Changing an antibody Fv against an archaeal enzyme

Target, from archaeal phosphoribosylformylglycinamidine synthase: MKTFLKVIFNSEGTKPSEVVGRLRSLGFSLIKGEQDMVYDWPDSATADDAIWFADKIQATLQGFNVYFELETLD

Starting antibody, heavy and light variable domains: VH: EVKLLESGPGLVQPSQTLSLTCTVSGFSLTSYLVSWVRQPPGKGLEWIAAIAQDGYTDYNSALKSRLSINRDTSKSQVFLKMNSLQTEDTAIYFCTRTTPVGIFEYWGPGTMVTVSS VL: DIQMTQSPPSLSASLGDKVTITCQASQDIGSLLAWYQQKPGKAPRQLIRYASELLLGTPSRFSGSGSGRDFSFSISNVASEDIASYYCLQVYPFDTFGAGTKLEIK

The site spans helical target residues from Gly21 to Leu26 and from Asp49 to Thr60, Tyr39 on a strand, and nearby loops. Target residues appear without a chain name, and antibody numbering is sequential along each chain. Every structure and outcome here is a computer prediction, with nothing measured in a lab. Each round is compared with the incumbent, the best design so far.

Round 1. Q: Light tyrosine 92, in CDR-L3, rests on Ala59 and hydrogen-bonds to its backbone and to Gln62. Should I expect changing it to tryptophan to leave binding intact? A: Yes, in the prediction, and the incumbent stays. Tryptophan keeps the Ala59 contacts but loses Gln62, suggesting that bond is dispensable.

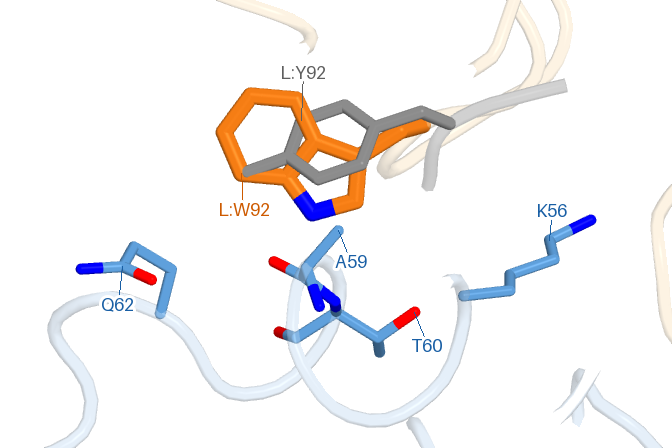
Light tyrosine 92 to tryptophan near Ala59 and Gln62, with the old side chain gray, the new one orange and target residues blue. Throughout, dashed lines are the polar contacts of just the one model drawn; the text goes by what most predictions agree on, which may be fewer bonds.

Round 2. Q: Light tyrosine 50, in CDR-L2, hydrogen-bonds to Asp49 and lies against Trp52. Is it true that changing it to leucine leaves binding unaffected? A: Yes, predicted binding is essentially unaffected, so tyrosine stays. Leucine gives up the bond but still covers Trp52, which may be all this position needs.

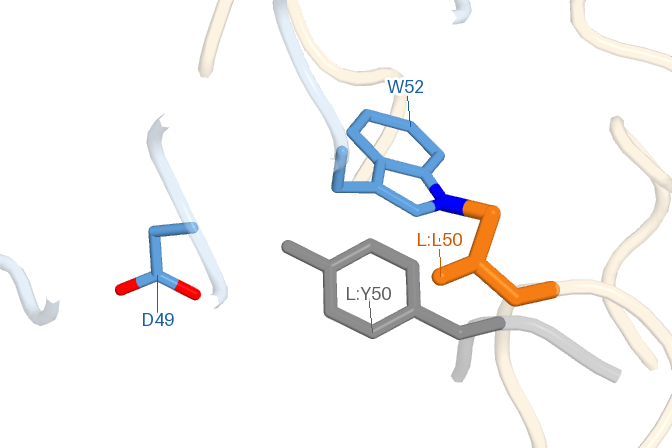
Light tyrosine 50 to leucine, with Asp49 and Trp52.

Round 3. Q: Heavy alanine 52, in CDR-H2, only grazes Arg24. Is changing it to glutamine worth it? A: Probably not; binding is predicted to fall, and alanine stays. Glutamine bonds to the Ser25 backbone, but heavy Val101 loses its backbone bond to Lys56 and light Phe94 leaves Arg22. The longer side chain may nudge the antibody out of position.

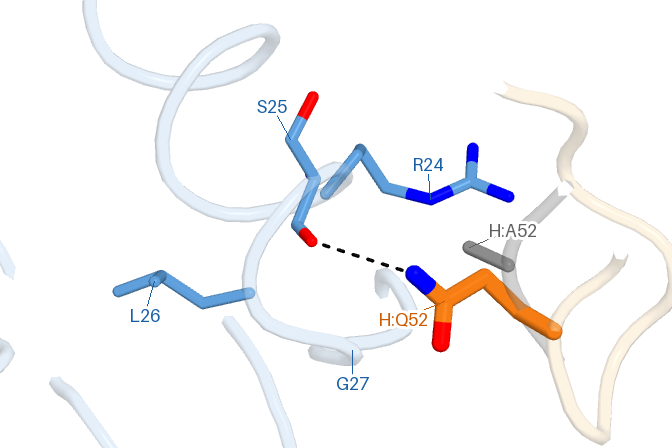
Heavy alanine 52 to glutamine, with Arg24 and Ser25.

Round 4. Q: Heavy glutamine 53, in CDR-H2, sits against Gly27. What is the impact of changing it to asparagine? A: Predicted binding strength increases, making this the new incumbent. Asparagine keeps the contact and adds a hydrogen bond to the Gly27 backbone, which the shorter amide probably meets at a better distance. Heavy Val101 loses its Lys56 bond here too, so that loss alone cannot explain round 3.

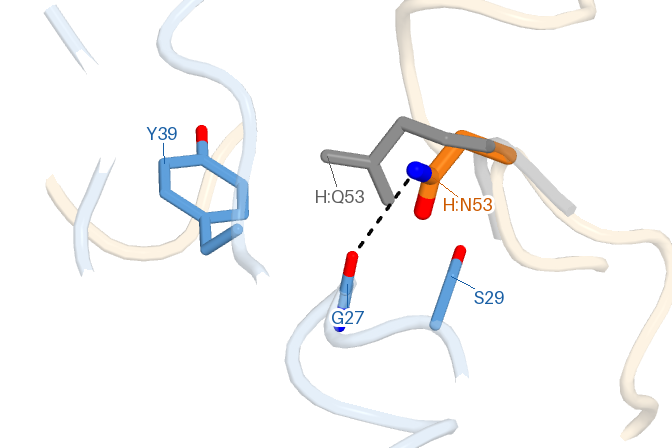
Heavy glutamine 53 to asparagine, with Gly27 and Ser29.

Round 5. Q: Light leucine 32, in CDR-L1, leans on Trp52 and Lys56. Should I expect changing it to valine to alter binding? A: Yes, for the worse in the model, so leucine stays. Valine merely brushes Trp52 and Asp55, and seems too short to cover the tryptophan ring and the lysine's hydrocarbon stem.

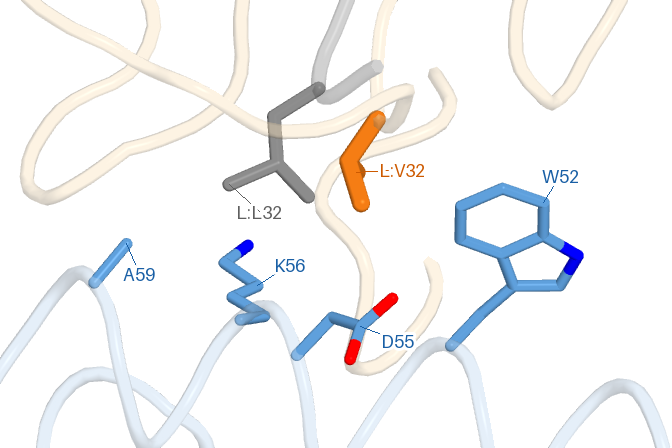
Light leucine 32 to valine, with Trp52, Asp55 and Lys56.

Round 6. Q: Heavy aspartate 54, in CDR-H2, forms a salt bridge with Arg24. Would changing it to asparagine leave binding unaffected? A: No, predicted binding drops, and aspartate stays. Asparagine trades the bridge for backbone bonds to Arg24 and Phe28 and contact with Gly27. Elsewhere, heavy Tyr32 loses a hydrogen bond to Asp43, heavy Asn53 its packing on Gly27 and heavy Asp58 its packing on Ser25. These losses may matter as much as the charge.

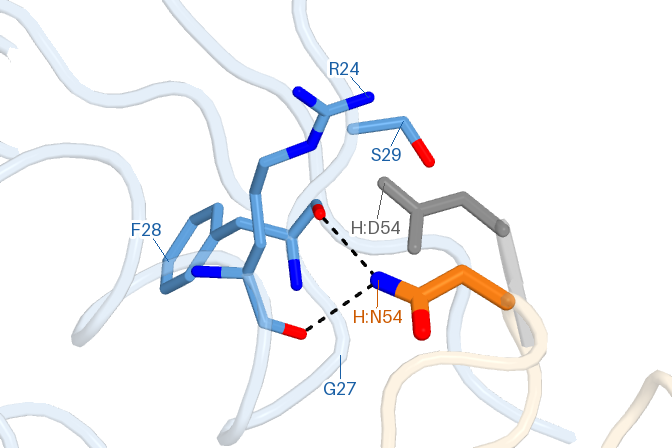
Heavy aspartate 54 to asparagine, with Arg24, Gly27 and Phe28.

Round 7. Q: Heavy glycine 102, in CDR-H3, has no lasting contact with the target. Is changing it to arginine worth it? A: Probably, yes. A gain is predicted, and arginine joins the incumbent. It only skims Asp49, so attraction between opposite charges is plausible, but the contacts do not establish the cause.

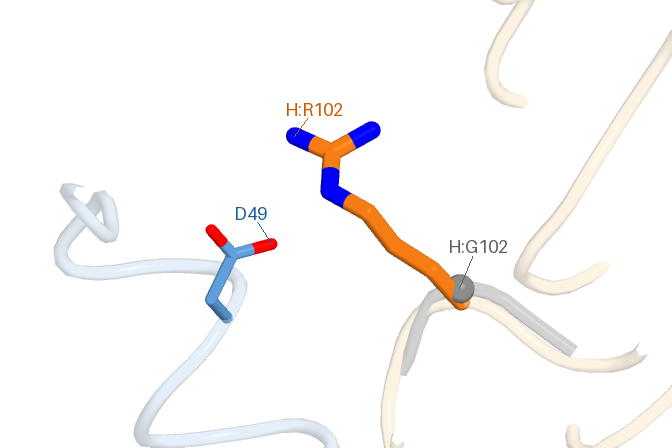
Heavy glycine 102 to arginine, with Asp49.

Round 8. Q: Heavy proline 100, in CDR-H3, nestles against Tyr39 and Phe53, with a backbone hydrogen bond to Lys56. What does changing it to histidine do? A: Computed binding strength decreases, so proline stays. Histidine bonds to Tyr39 and also touches Trp41, Phe53 and Lys56, but the backbone bond disappears. A rigid, nonpolar proline may suit this aromatic patch better despite touching less of it.

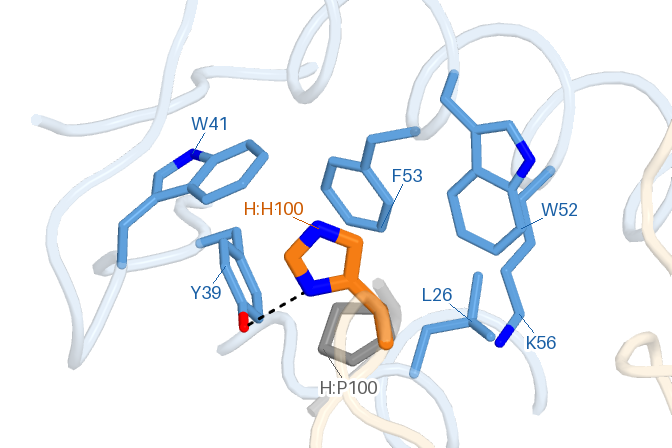
Heavy proline 100 to histidine, with Tyr39, Trp41, Phe53 and Lys56.

Round 9. Q: Should I expect changing light leucine 32, which meets Trp52 and Lys56, to phenylalanine to leave binding intact? A: Yes, as modelled, and leucine remains. Phenylalanine keeps those contacts and reaches Asp55. Alongside valine, this suggests the position needs enough reach, with no reward for extra bulk.

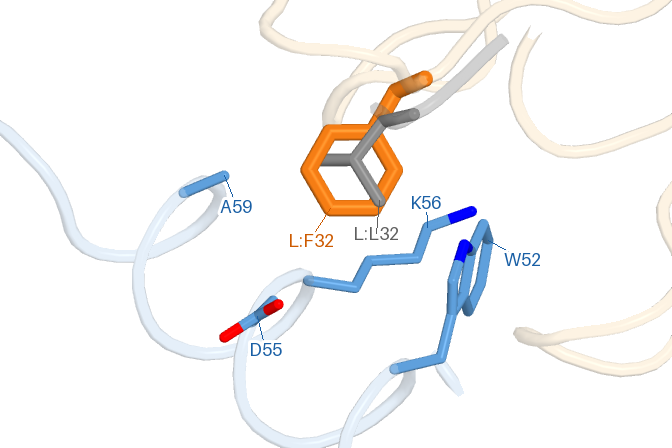
Light leucine 32 to phenylalanine, with Trp52, Asp55 and Lys56.

Round 10. Q: Light tyrosine 92 still contacts Ala59 and Gln62. Is it true that changing it to isoleucine leaves binding unaffected? A: No, predicted binding rises, giving a new incumbent. Isoleucine packs against Ala59 without the hydrogen bonds, and neighboring light Pro93 now reaches Leu26. A smaller nonpolar side chain may let the loop settle closer.

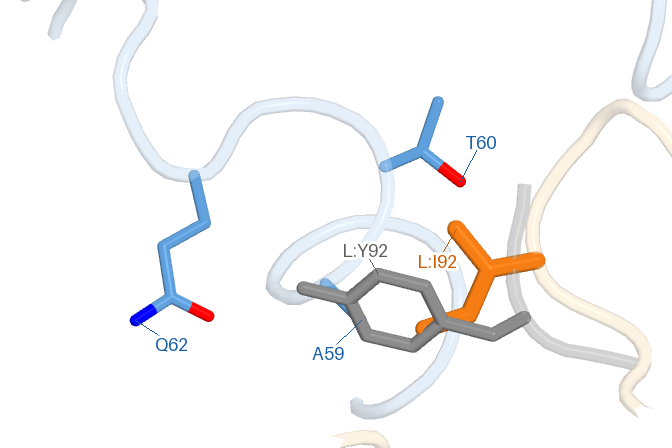
Light tyrosine 92 to isoleucine, with Ala59, Thr60 and Gln62.

Round 11. Q: Light valine 91, in CDR-L3, makes a backbone hydrogen bond to Lys56. Is changing it to leucine worth it? A: Not for binding; no change is expected, and valine stays. The bond survives. Leucine gains contact with Trp52 as light Arg49 loses it, perhaps an even exchange.

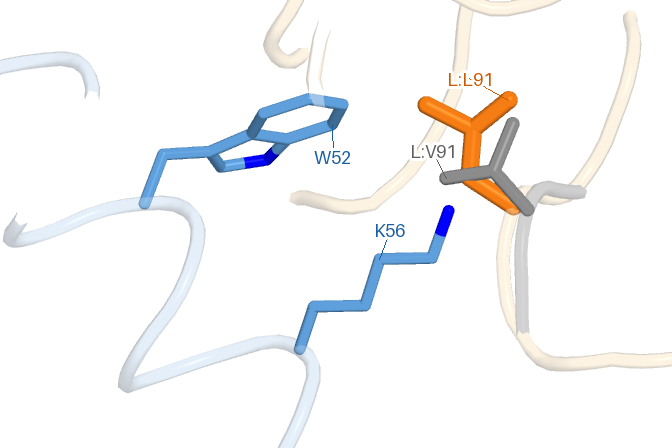
Light valine 91 to leucine, with Trp52 and Lys56.

Round 12. Q: Heavy tyrosine 56, in CDR-H2, lies across Gly21 and Arg24. What is the impact of changing it to phenylalanine? A: Predicted binding strength is unaffected, and the incumbent stands. The ring makes the same contacts, so the hydroxyl appears unnecessary.

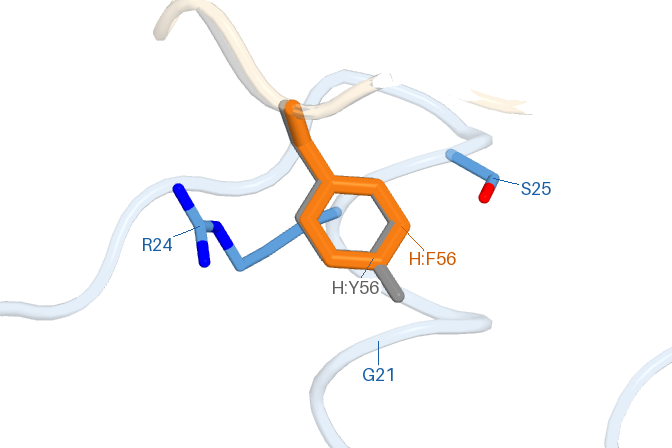
Heavy tyrosine 56 to phenylalanine, with Gly21 and Arg24.

Round 13. Q: Light isoleucine 92 rests on Ala59. Should I expect changing it to leucine to alter binding? A: No, the prediction leaves binding intact, and isoleucine stays. Leucine also meets Ala59, so size and nonpolar character probably count for more than branching.

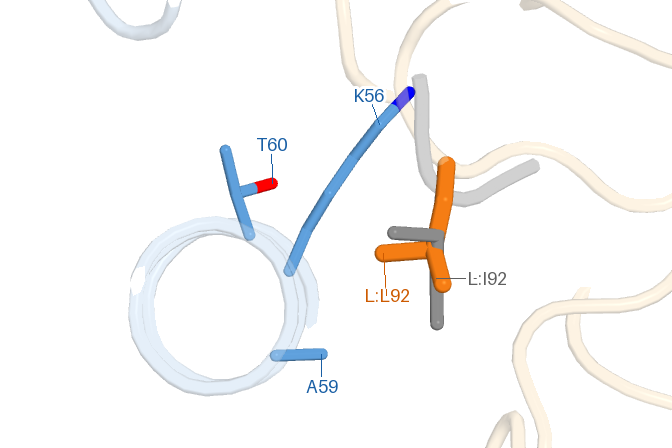
Light isoleucine 92 to leucine, with Ala59 and Thr60.

Round 14. Q: Would changing heavy tyrosine 56, over Gly21 and Arg24, to lysine leave binding unaffected? A: Yes, essentially, in the model, so tyrosine remains. Lysine touches the same residues, while heavy Arg97 gains a salt bridge to Asp43. A long hydrocarbon stem can apparently stand in for the ring, even with a positive tip near Arg24.

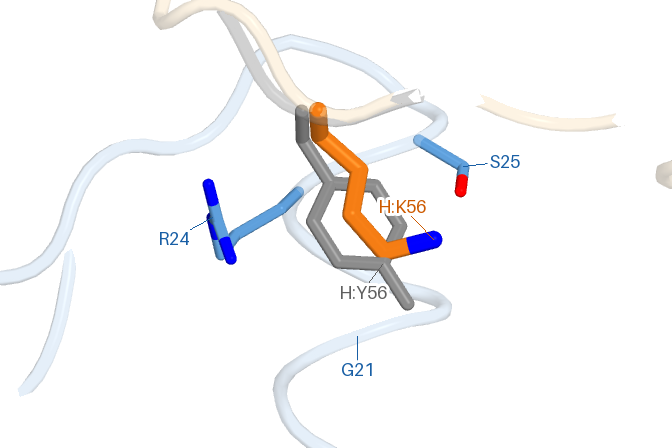
Heavy tyrosine 56 to lysine, with Gly21 and Arg24.

Round 15. Q: Heavy aspartate 54 pairs with Arg24. Is changing it to asparagine worth it, now that the incumbent has heavy Arg102 and light Ile92? A: Not for binding; no change is predicted, and aspartate stays. Asparagine makes the same contacts as in round 6, but that round's losses at heavy Tyr32, Asn53 and Asp58 do not recur. The value of the salt bridge seems to depend on the surrounding design.

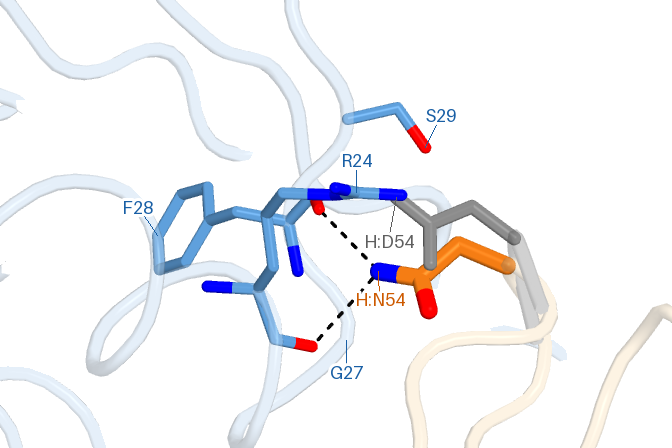
Heavy aspartate 54 to asparagine, with Arg24, Gly27 and Phe28.

Round 16. Q: Heavy valine 101, in CDR-H3, presses against Trp41 and Phe53. How does changing it to isoleucine affect binding strength? A: It is predicted to be unaffected, so valine stays. Isoleucine additionally reaches Asp49, but light Arg49 leaves Trp52 and heavy Glu105 approaches the likewise negative Asp43, possibly cancelling any gain.

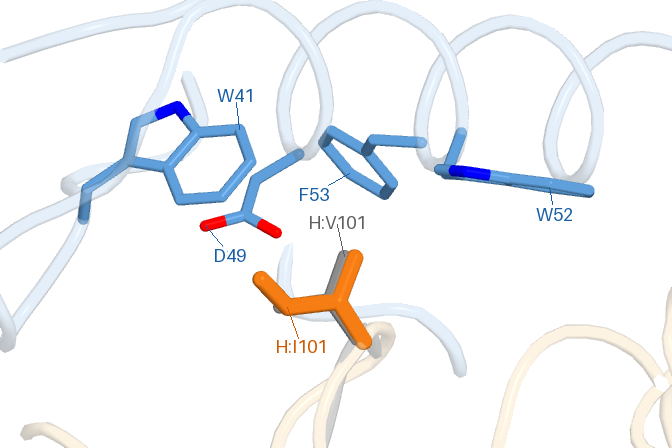
Heavy valine 101 to isoleucine, with Trp41, Asp49 and Phe53.

Round 17. Q: Heavy tyrosine 32, in CDR-H1, covers Pro42 and Asp43 and hydrogen-bonds to the latter. Should I expect changing it to arginine to leave binding intact? A: No, predicted binding becomes far worse, and tyrosine stays. Arginine still touches Pro42, but bonds to the Asp40 backbone instead of pairing with Asp43, and light Phe94 leaves Arg22. Tyrosine's flat ring and hydroxyl probably fit this loop in a way a flexible cation cannot.

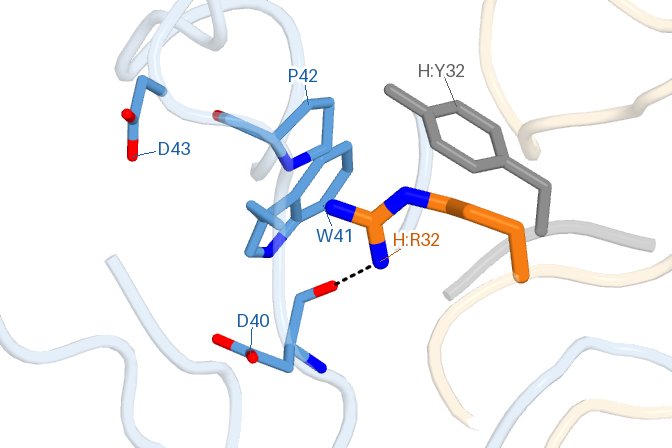
Heavy tyrosine 32 to arginine, with Asp40, Pro42 and Asp43.

Round 18. Q: Light phenylalanine 94, in CDR-L3, lies against Arg22. Is it true that changing it to glycine leaves binding unaffected? A: Yes, predicted binding is about the same, and the incumbent stands. Glycine makes no stable contact, but light Pro93 gains a backbone bond to Arg22 and heavy Tyr56 settles against Ser25, which may compensate.

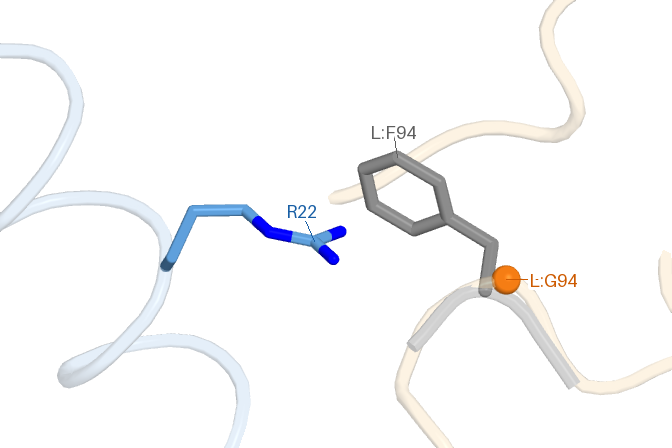
Light phenylalanine 94 to glycine, with Arg22.

The best design is the incumbent from round 10, carrying heavy glutamine 53 to asparagine, heavy glycine 102 to arginine and light tyrosine 92 to isoleucine. It is predicted to bind far better than the start, with a confidently modelled interface.

Final antibody: VH: EVKLLESGPGLVQPSQTLSLTCTVSGFSLTSYLVSWVRQPPGKGLEWIAAIANDGYTDYNSALKSRLSINRDTSKSQVFLKMNSLQTEDTAIYFCTRTTPVRIFEYWGPGTMVTVSS VL: DIQMTQSPPSLSASLGDKVTITCQASQDIGSLLAWYQQKPGKAPRQLIRYASELLLGTPSRFSGSGSGRDFSFSISNVASEDIASYYCLQVIPFDTFGAGTKLEIK

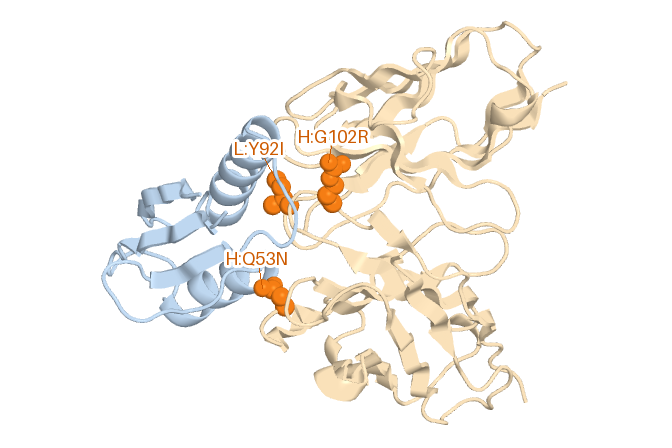
The whole final complex, with the target pale blue, the antibody pale orange and side chains that differ from the start as orange spheres.

What does this target want? The predictions favor tyrosine at heavy 32 against Pro42 and Asp43, and proline at heavy 100 with valine or isoleucine at heavy 101 on the aromatic patch of Tyr39, Trp41 and Phe53. They favor a short amide at heavy 53 for the Gly27 backbone, and arginine at heavy 102 near Asp49. Aspartate is the safer choice at heavy 54, opposite Arg24.

On the light chain, they favor leucine or phenylalanine at 32 to reach Lys56, and isoleucine or leucine at 92 over Ala59. Light Arg49 pairs with Asp49 and light Val91 bonds to Lys56 through its backbone, though no round removes either interaction. Heavy 56 and light 50, 91 and 94 tolerate the replacements tried.

The predictions argue against arginine at heavy 32 above all, and also against glutamine at heavy 52, histidine at heavy 100 and valine at light 32. The first three each make a new hydrogen bond, so judge any new contact together with what it displaces.